User: Here are an OmpA-like domain-containing protein from Pseudomonas sp. TTU2014-080ASC and a 66-residue minibinder.

Target: MRNTLVPFLLFALALSGCQTTGLSKEQRDLLQQSGFYQTDDGWMLNMSAKLLFASDSDQLSPEVKARITNITRQLLKVGINRAHLEGHTDDKGPRSYNDELSTRRAQSVANAMAEAGMDSRHITVRGVGQSKPLYDNQTSKGRSENRRVVMIVDPSHY

Starting binder: SDEAVDWQNPEAVEEQLRELQEAIDESQRLIRQSGDERLIAMLQGRITFNRNMMALIREKLAELRQ

Co-folded model of the target and the binder:
Amino acid sequence: MRNTLVPFLLFALALSGCQTTGLSKEQRDLLQQSGFYQTDDGWMLNMSAKLLFASDSDQLSPEVKARITNITRQLLKVGINRAHLEGHTDDKGPRSYNDELSTRRAQSVANAMAEAGMDSRHITVRGVGQSKPLYDNQTSKGRSENRRVVMIVDPSHY
Amino acid sequence: SDEAVDWQNPEAVEEQLRELQEAIDESQRLIRQSGDERLIAMLQGRITFNRNMMALIREKLAELRQ
């Protein structure tokens, strides 16, 4: 179950990550200038929930909505018209609440991108709750860093 | 304590600028100590995003102080 499928998936993802023909230099430069970094799973922009939302809310602050609008318009200008948004929480509170909150938060960013002109059919959303921590949940700083929305651009679509 | 930024309060906006600068400084320190290319790339992206946010936040602060 776990052991034979994981190596096969990792091999396939590694091969996909080696393709450079998916994005032009202009597209990659814009992604990098916006704060995206490249991974095997695509180009990722990590946005803190503290910056994105009011406390315990899925409503974007006005200044962050303006930033998301600007990023989205720049992506469209260079032909990047698809994105995936993934919401994350720390480990405090019930898992089912965190799954739901992370989904609503990712959706709020997706809505702002659609309002900025990206076709909503090309924007996908996933909330993963607390299942993918990047930092130590036992510290206040680590929990703050785990509360985030990640914007993902998959070069295989281009 | 600082769960959400009150974007209408100049003091809260200034504190956000300081926190973003501190995060940039910490990211730069970690880059100098790391040999891990993936971690370095992530930290460089965070520095870039934080600098871009600080530029937007400085514009907001200037508006509040007119």

Where do they meet?

Reply: The binder's second helix lies across the target's Y37, L45, M47, L51 and R67, while its N-terminal loop reaches K50, A54, S61 and E63. All structures and outcomes here are computed predictions, and real binding may differ. Each trial is compared with the template, the best design so far, and every swap is in the binder.

User: What happens with W7->S in the N-terminal loop and G45->L in the second helix?

Reply: The pair comes out far behind in the prediction. W7 lies against the target's S61 and E63 and hydrogen-bonds to S61, while G45 grazes the target's G35. The variant cannot be placed reliably. Losing the large ring or crowding position 45 could each be responsible.

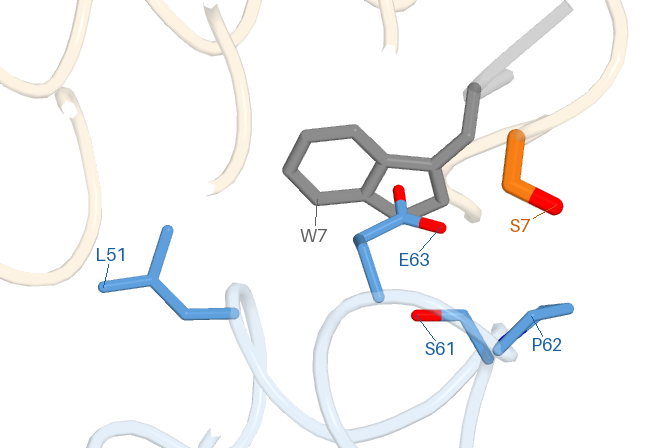
W7->S near the target's L51, S61, P62 and E63, with the old side chain gray, the new one orange and target residues blue. Here and below, any dashes link polar atoms that lie close in one sampled model; some don't hold up in repeat predictions, and the text doesn't count them.

User: And Q33->E in the first helix?

Reply: It is level with the template by the score. Neither side chain keeps a steady hold on the target, so the added charge has no evident partner. The binder's M53 picks up the target's E63 and V64, to no visible benefit.

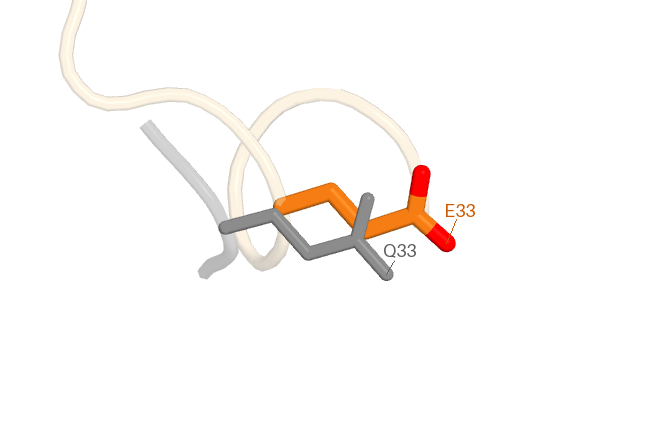
Q33->E, with no target residue close enough to draw.

User: How about E19->D with L56->V, one in each helix?

Reply: The prediction hardly moves. E19 forms a salt bridge with the target's K50, which the shorter aspartate only just reaches. L56 rests on the target's R67, whereas valine merely brushes E63. Both contacts seem able to loosen at little cost.

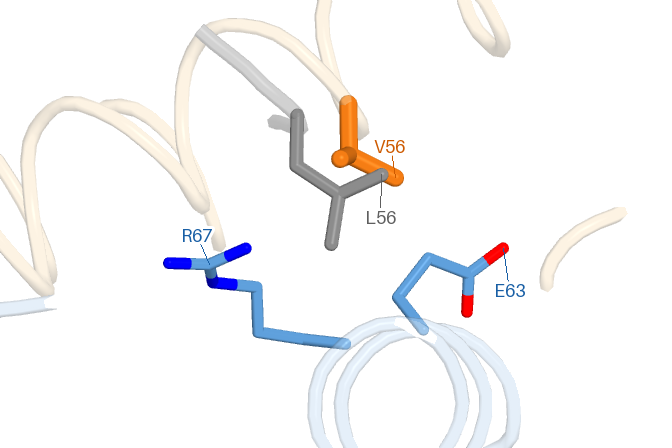
L56->V beside the target's E63 and R67.

User: What does D2->P do at the N-terminus?

Reply: It leaves the design about even. D2 lies against the target's K50 and pairs with its charge, while proline makes no lasting contact. That salt bridge appears dispensable in this template.

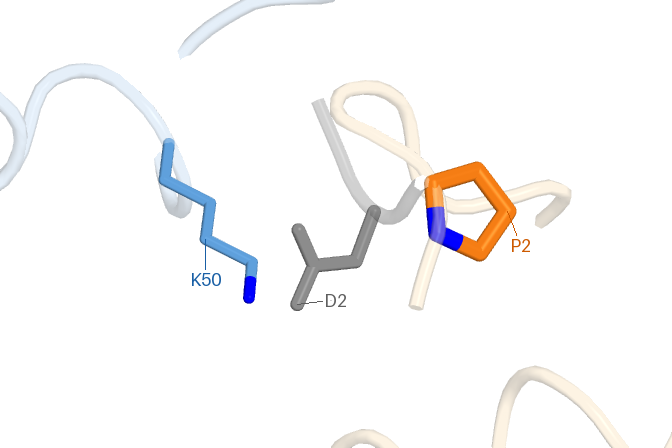
D2->P near the target's K50.

User: What about R38->Y and K60->R in the second helix?

Reply: The score shows no real difference. Position 38 trades a salt bridge with the target's D40 for tyrosine packing on T39. Arginine at 60 still rests on the target's E63 but lacks lysine's salt bridge.

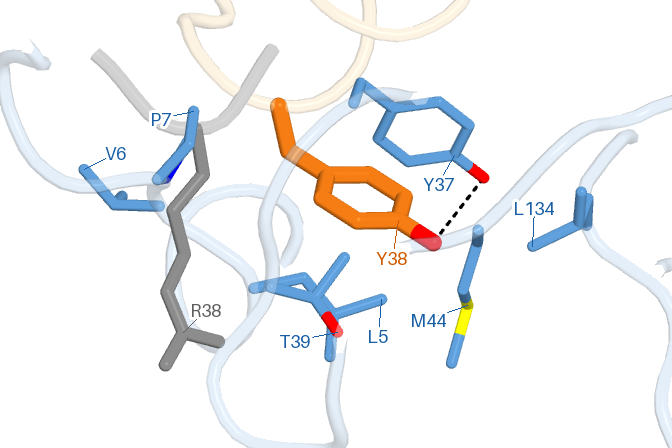
R38->Y among the target's L5, V6, P7, Y37, T39, M44 and L134.

User: And A4->M in the loop with E26->S in the first helix?

Reply: This variant ties with the template. A4 sits against the target's A54, but methionine finds no stable partner. Serine at 26 hydrogen-bonds to the target's K141, which glutamate only skims. The gain and loss may cancel, or both may be minor.

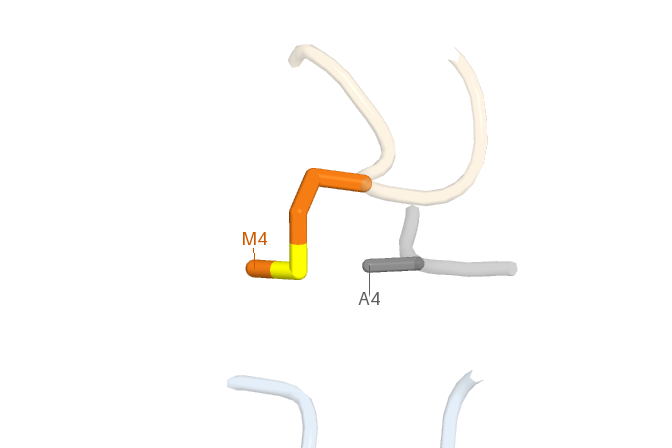
A4->M, with the old binder laid onto the new pose and no target residue near enough to draw.

User: What comes of G45->A and F49->Y, a helical turn apart?

Reply: Together they are far superior by the score, and both enter the template. Where glycine only grazes the target's G35, alanine's methyl group packs against Y37. Alanine also generally steadies a helix. Tyrosine at 49 keeps phenylalanine's contacts with the target's L45 and M47 but leaves L51, and the binder's M53 lets go of R67. A snugger fit on this largely nonpolar surface is plausible, though neither swap can be credited alone.

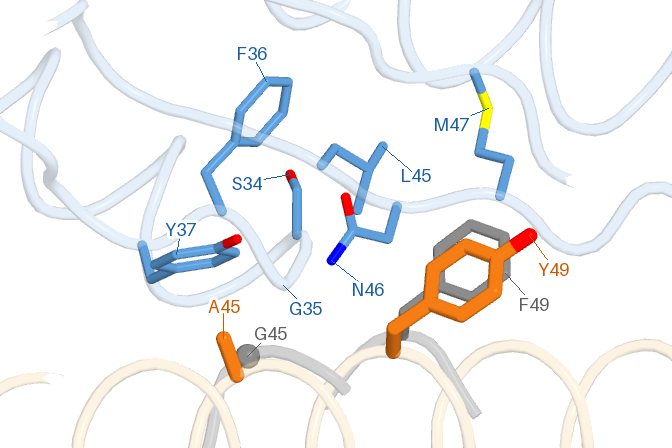
F49->Y and G45->A facing the target's S34, G35, F36, Y37, L45, N46 and M47.

User: How do A41->G and M53->L fare in that same helix?

Reply: They come out behind. Position 41 makes only glancing contact with the target's Y37 either way. M53 now packs on the target's L51, and leucine keeps that contact and adds R67. The contacts don't explain the drop, though glycine may loosen the helix, or branched leucine may fit less well.

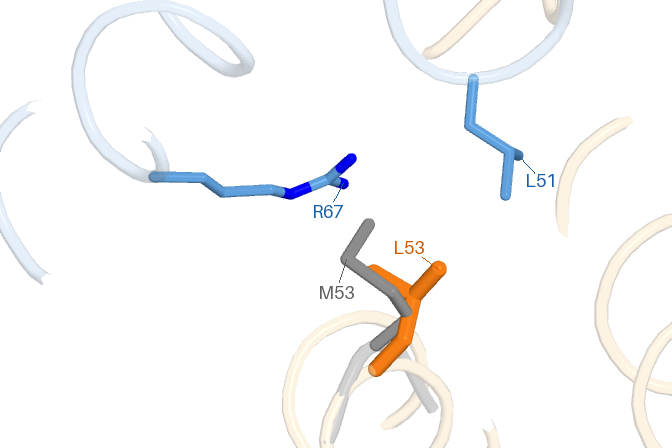
M53->L with the target's L51 and R67.

User: What about A45->L with Y49->K?

Reply: The result is inferior by a wide margin. The template has A45 against the target's Y37 and Y49 on L45 and M47, but the variant has no dependable placement. Lysine would bring a charge to a greasy patch, and leucine may be too bulky. Both variants with leucine at 45 lose their pose, although each carries another swap.

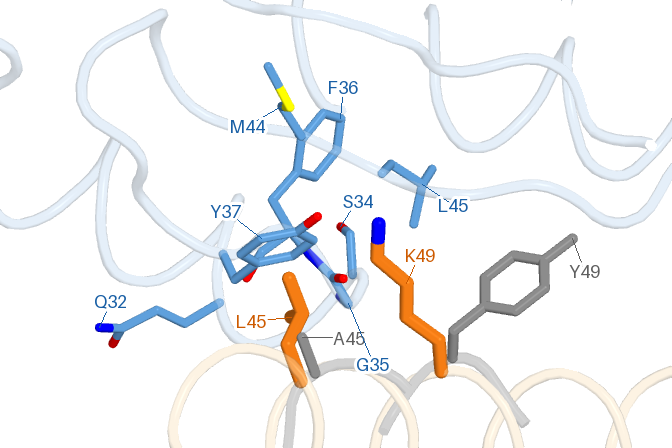
Y49->K and A45->L, laid onto the earlier design's pose, near the target's Q32, S34, G35, F36, Y37, M44 and L45.

User: And M53->L paired with E19->L?

Reply: This combination falls far behind in the prediction. Leucine at 19 cannot form glutamate's salt bridge with the target's K50. Leucine at 53 scarcely reaches the target's L51, and the binder's Q16 loses L51 too. Since aspartate at 19 is tolerated in an earlier pair, negative charge near K50 may matter more than the bridge itself, but M53->L could share the blame.

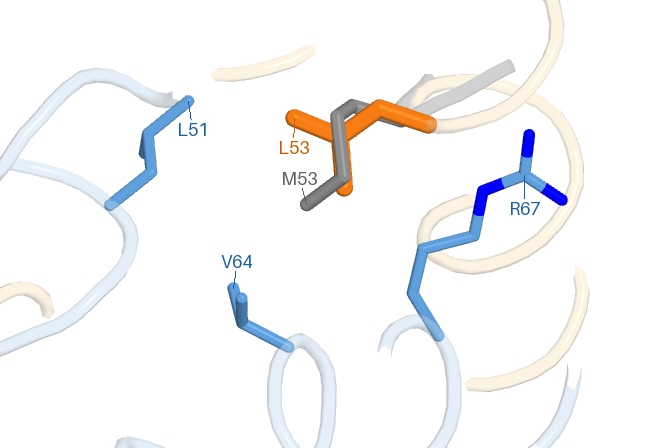
M53->L near the target's L51, V64 and R67.

User: What does M42->F do in the second helix?

Reply: It comes out ahead and joins the template. Methionine packs on the target's Y37, while phenylalanine reaches L134 and Y135 as well. A broad, flat ring probably suits this cluster of aromatic and aliphatic side chains. Elsewhere, the binder's R46 gains a hydrogen bond to the target's Y135, and V5 forms a backbone-to-backbone hydrogen bond with K50.

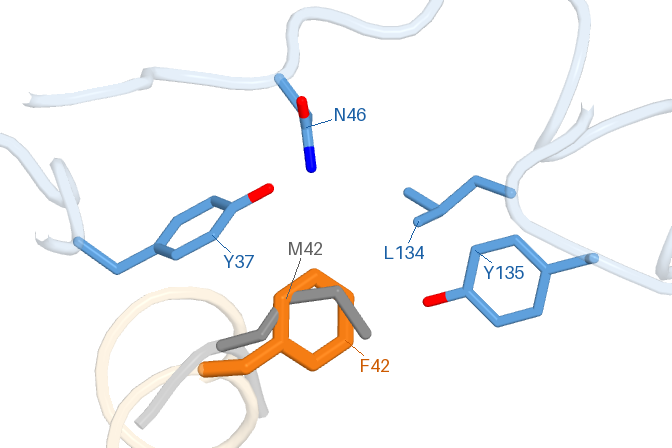
M42->F among the target's Y37, N46, L134 and Y135.

User: How about T48->V, further along that helix?

Reply: By the score, it is a draw. Threonine and valine have similar shapes and both rest on the target's Q33 and G35, so the hydroxyl seems unnecessary. A salt bridge that the template has between its E26 and the target's K141 disappears without evident cost.

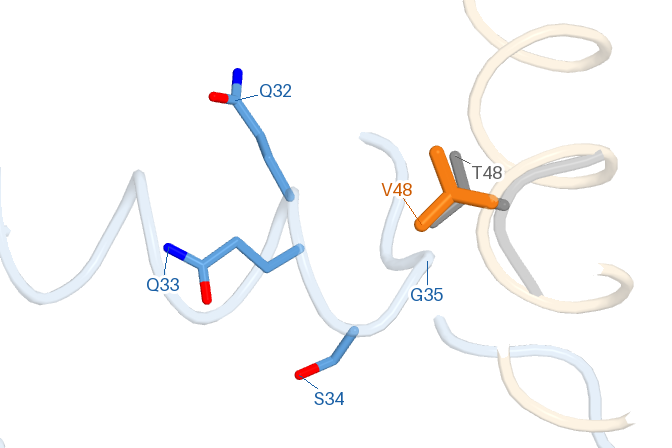
T48->V beside the target's Q32, Q33, S34 and G35.

User: And T48->V together with R38->Q?

Reply: The design neither gains nor loses ground. Valine again covers the target's Q33 and G35, while glutamine gives up arginine's salt bridge with D40. The binder's E26 loses K141 again, and its W7 and L56 add contacts with the target's S61 and E63, respectively.

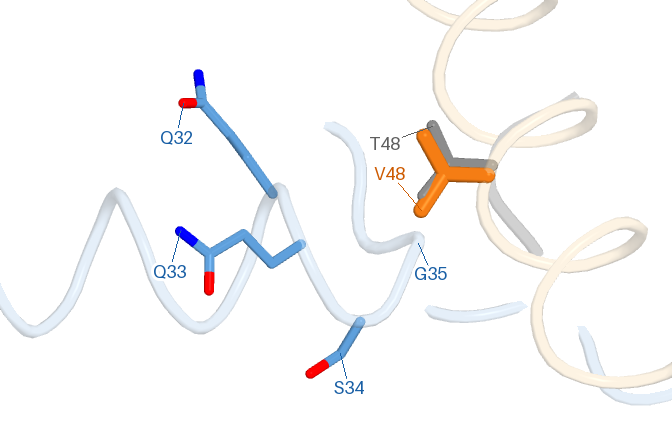
T48->V, from the paired swap, near the target's Q32, Q33, S34 and G35.

User: What happens with M53->F?

Reply: It is inferior to the template by the score. Both side chains pack on the target's L51, but K50 loses its salt bridge with the binder's E3 and its hydrogen bonds with V5 and Q16. The rigid ring may shift the binder in a way that flexible methionine avoids.

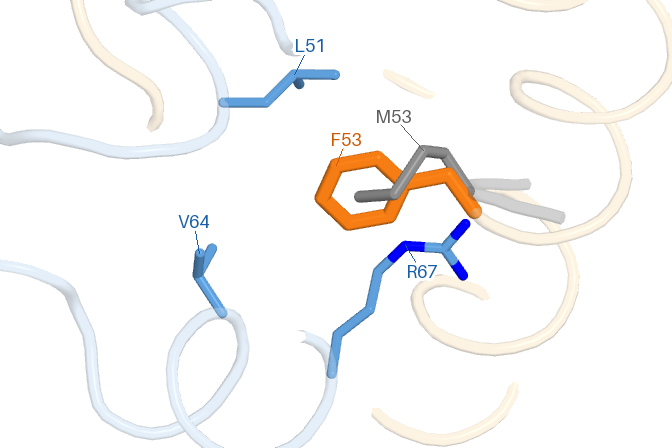
M53->F near the target's L51, V64 and R67.

User: And W7->H, back in the loop?

Reply: Histidine comes out behind. In this template, tryptophan spans the target's L51, E63 and V64, whereas the smaller, more polar ring holds nothing steadily. The binder's D2 also loses the target's S55, and E3 loses K50, although L20 gains L51. This suggests that W7 anchors the loop.

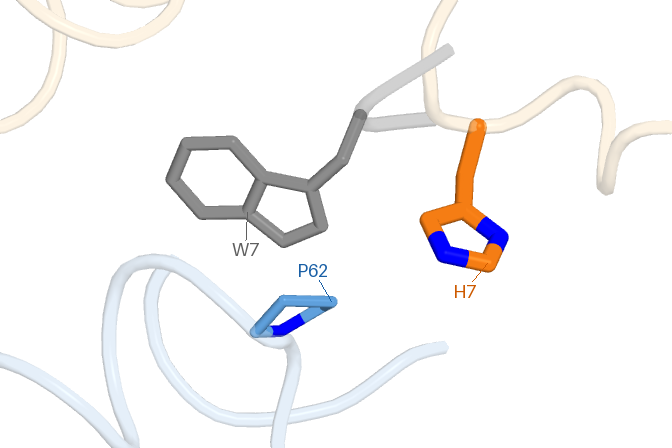
W7->H near the target's P62, with the old binder laid onto the new pose.

User: What about E3->N in the loop with R46->Y in the second helix?

Reply: The prediction puts this pair far behind. E3 forms salt bridges with the target's K50 and R147 and a hydrogen bond to S144, while neutral asparagine only brushes K50 and S55. R46 bridges to the target's E145 and hydrogen-bonds to Y135. Tyrosine packs and hydrogen-bonds with E145 but offers no opposite charge. The backbone bonds from the binder's D2 and V5 also go, though A4 gains one to S55. Lost charge pairing is a likely cause, but the swaps cannot be separated.

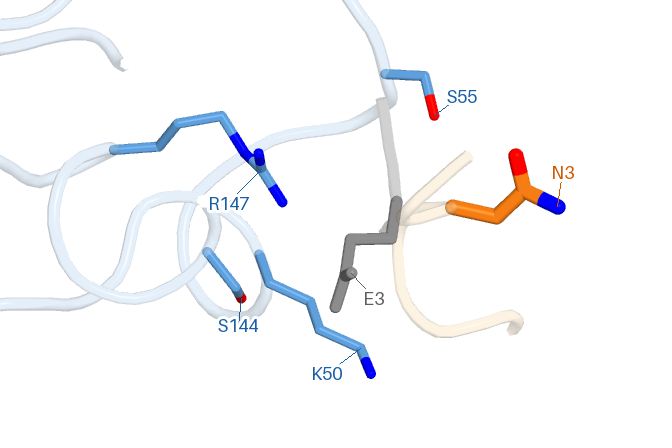
E3->N near the target's K50, S55, S144 and R147.

User: And R38->Q by itself?

Reply: It finishes even with the template. The salt bridge to the target's D40 vanishes, as does the binder's R46 hydrogen bond to Y135. As in the other trials at position 38, the D40 pairing looks optional, perhaps because water competes with it.

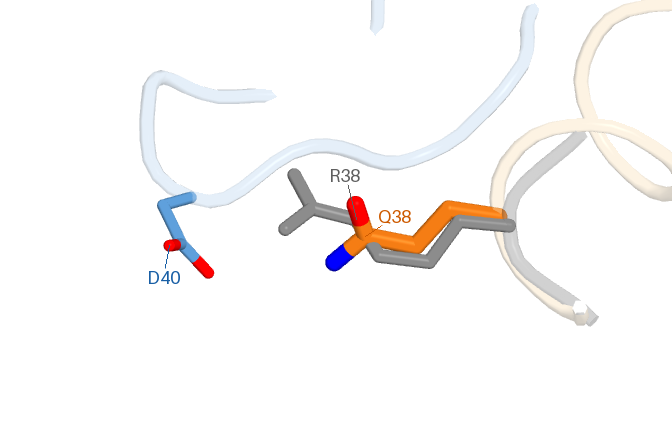
R38->Q near the target's D40.

User: Which design is best overall?

Reply: The template carrying M42->F, G45->A and F49->Y. It is far superior to the start by the score, and its interface is predicted with confidence.

Final binder: SDEAVDWQNPEAVEEQLRELQEAIDESQRLIRQSGDERLIAFLQARITYNRNMMALIREKLAELRQ

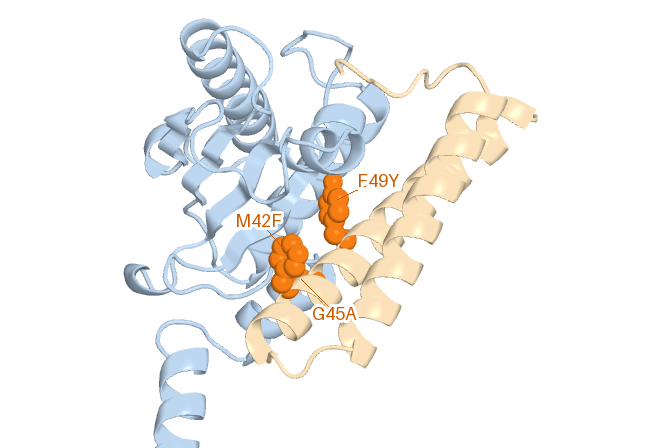
The whole final complex, with the target pale blue, the binder pale orange and side chains that differ from the start as orange spheres.

User: So what does this target want from a binder?

Reply: The predictions favor a close-fitting, largely nonpolar face on the second helix. That means an aromatic ring at 42 for the target's Y37, L134 and Y135, a small alanine at 45 against Y37, and tyrosine at 49 over L45 and M47, the last two supported only as a pair. Around the target's L51, they favor flexible methionine at 53 and large tryptophan at 7.

They also favor keeping complementary charges, though this evidence comes from paired swaps: acidic residues at 3 and 19 near the target's K50, with E3 also reaching R147, and arginine at 46 for E145. Binder positions 2, 4, 26, 33, 38, 48, 56 and 60 tolerate the swaps tried.

The predictions argue against a smaller residue at 7 or phenylalanine at 53. Less directly, they warn against leucine at 45 or 53, lysine at 49, glycine at 41, and removing the charges at 3, 19 and 46.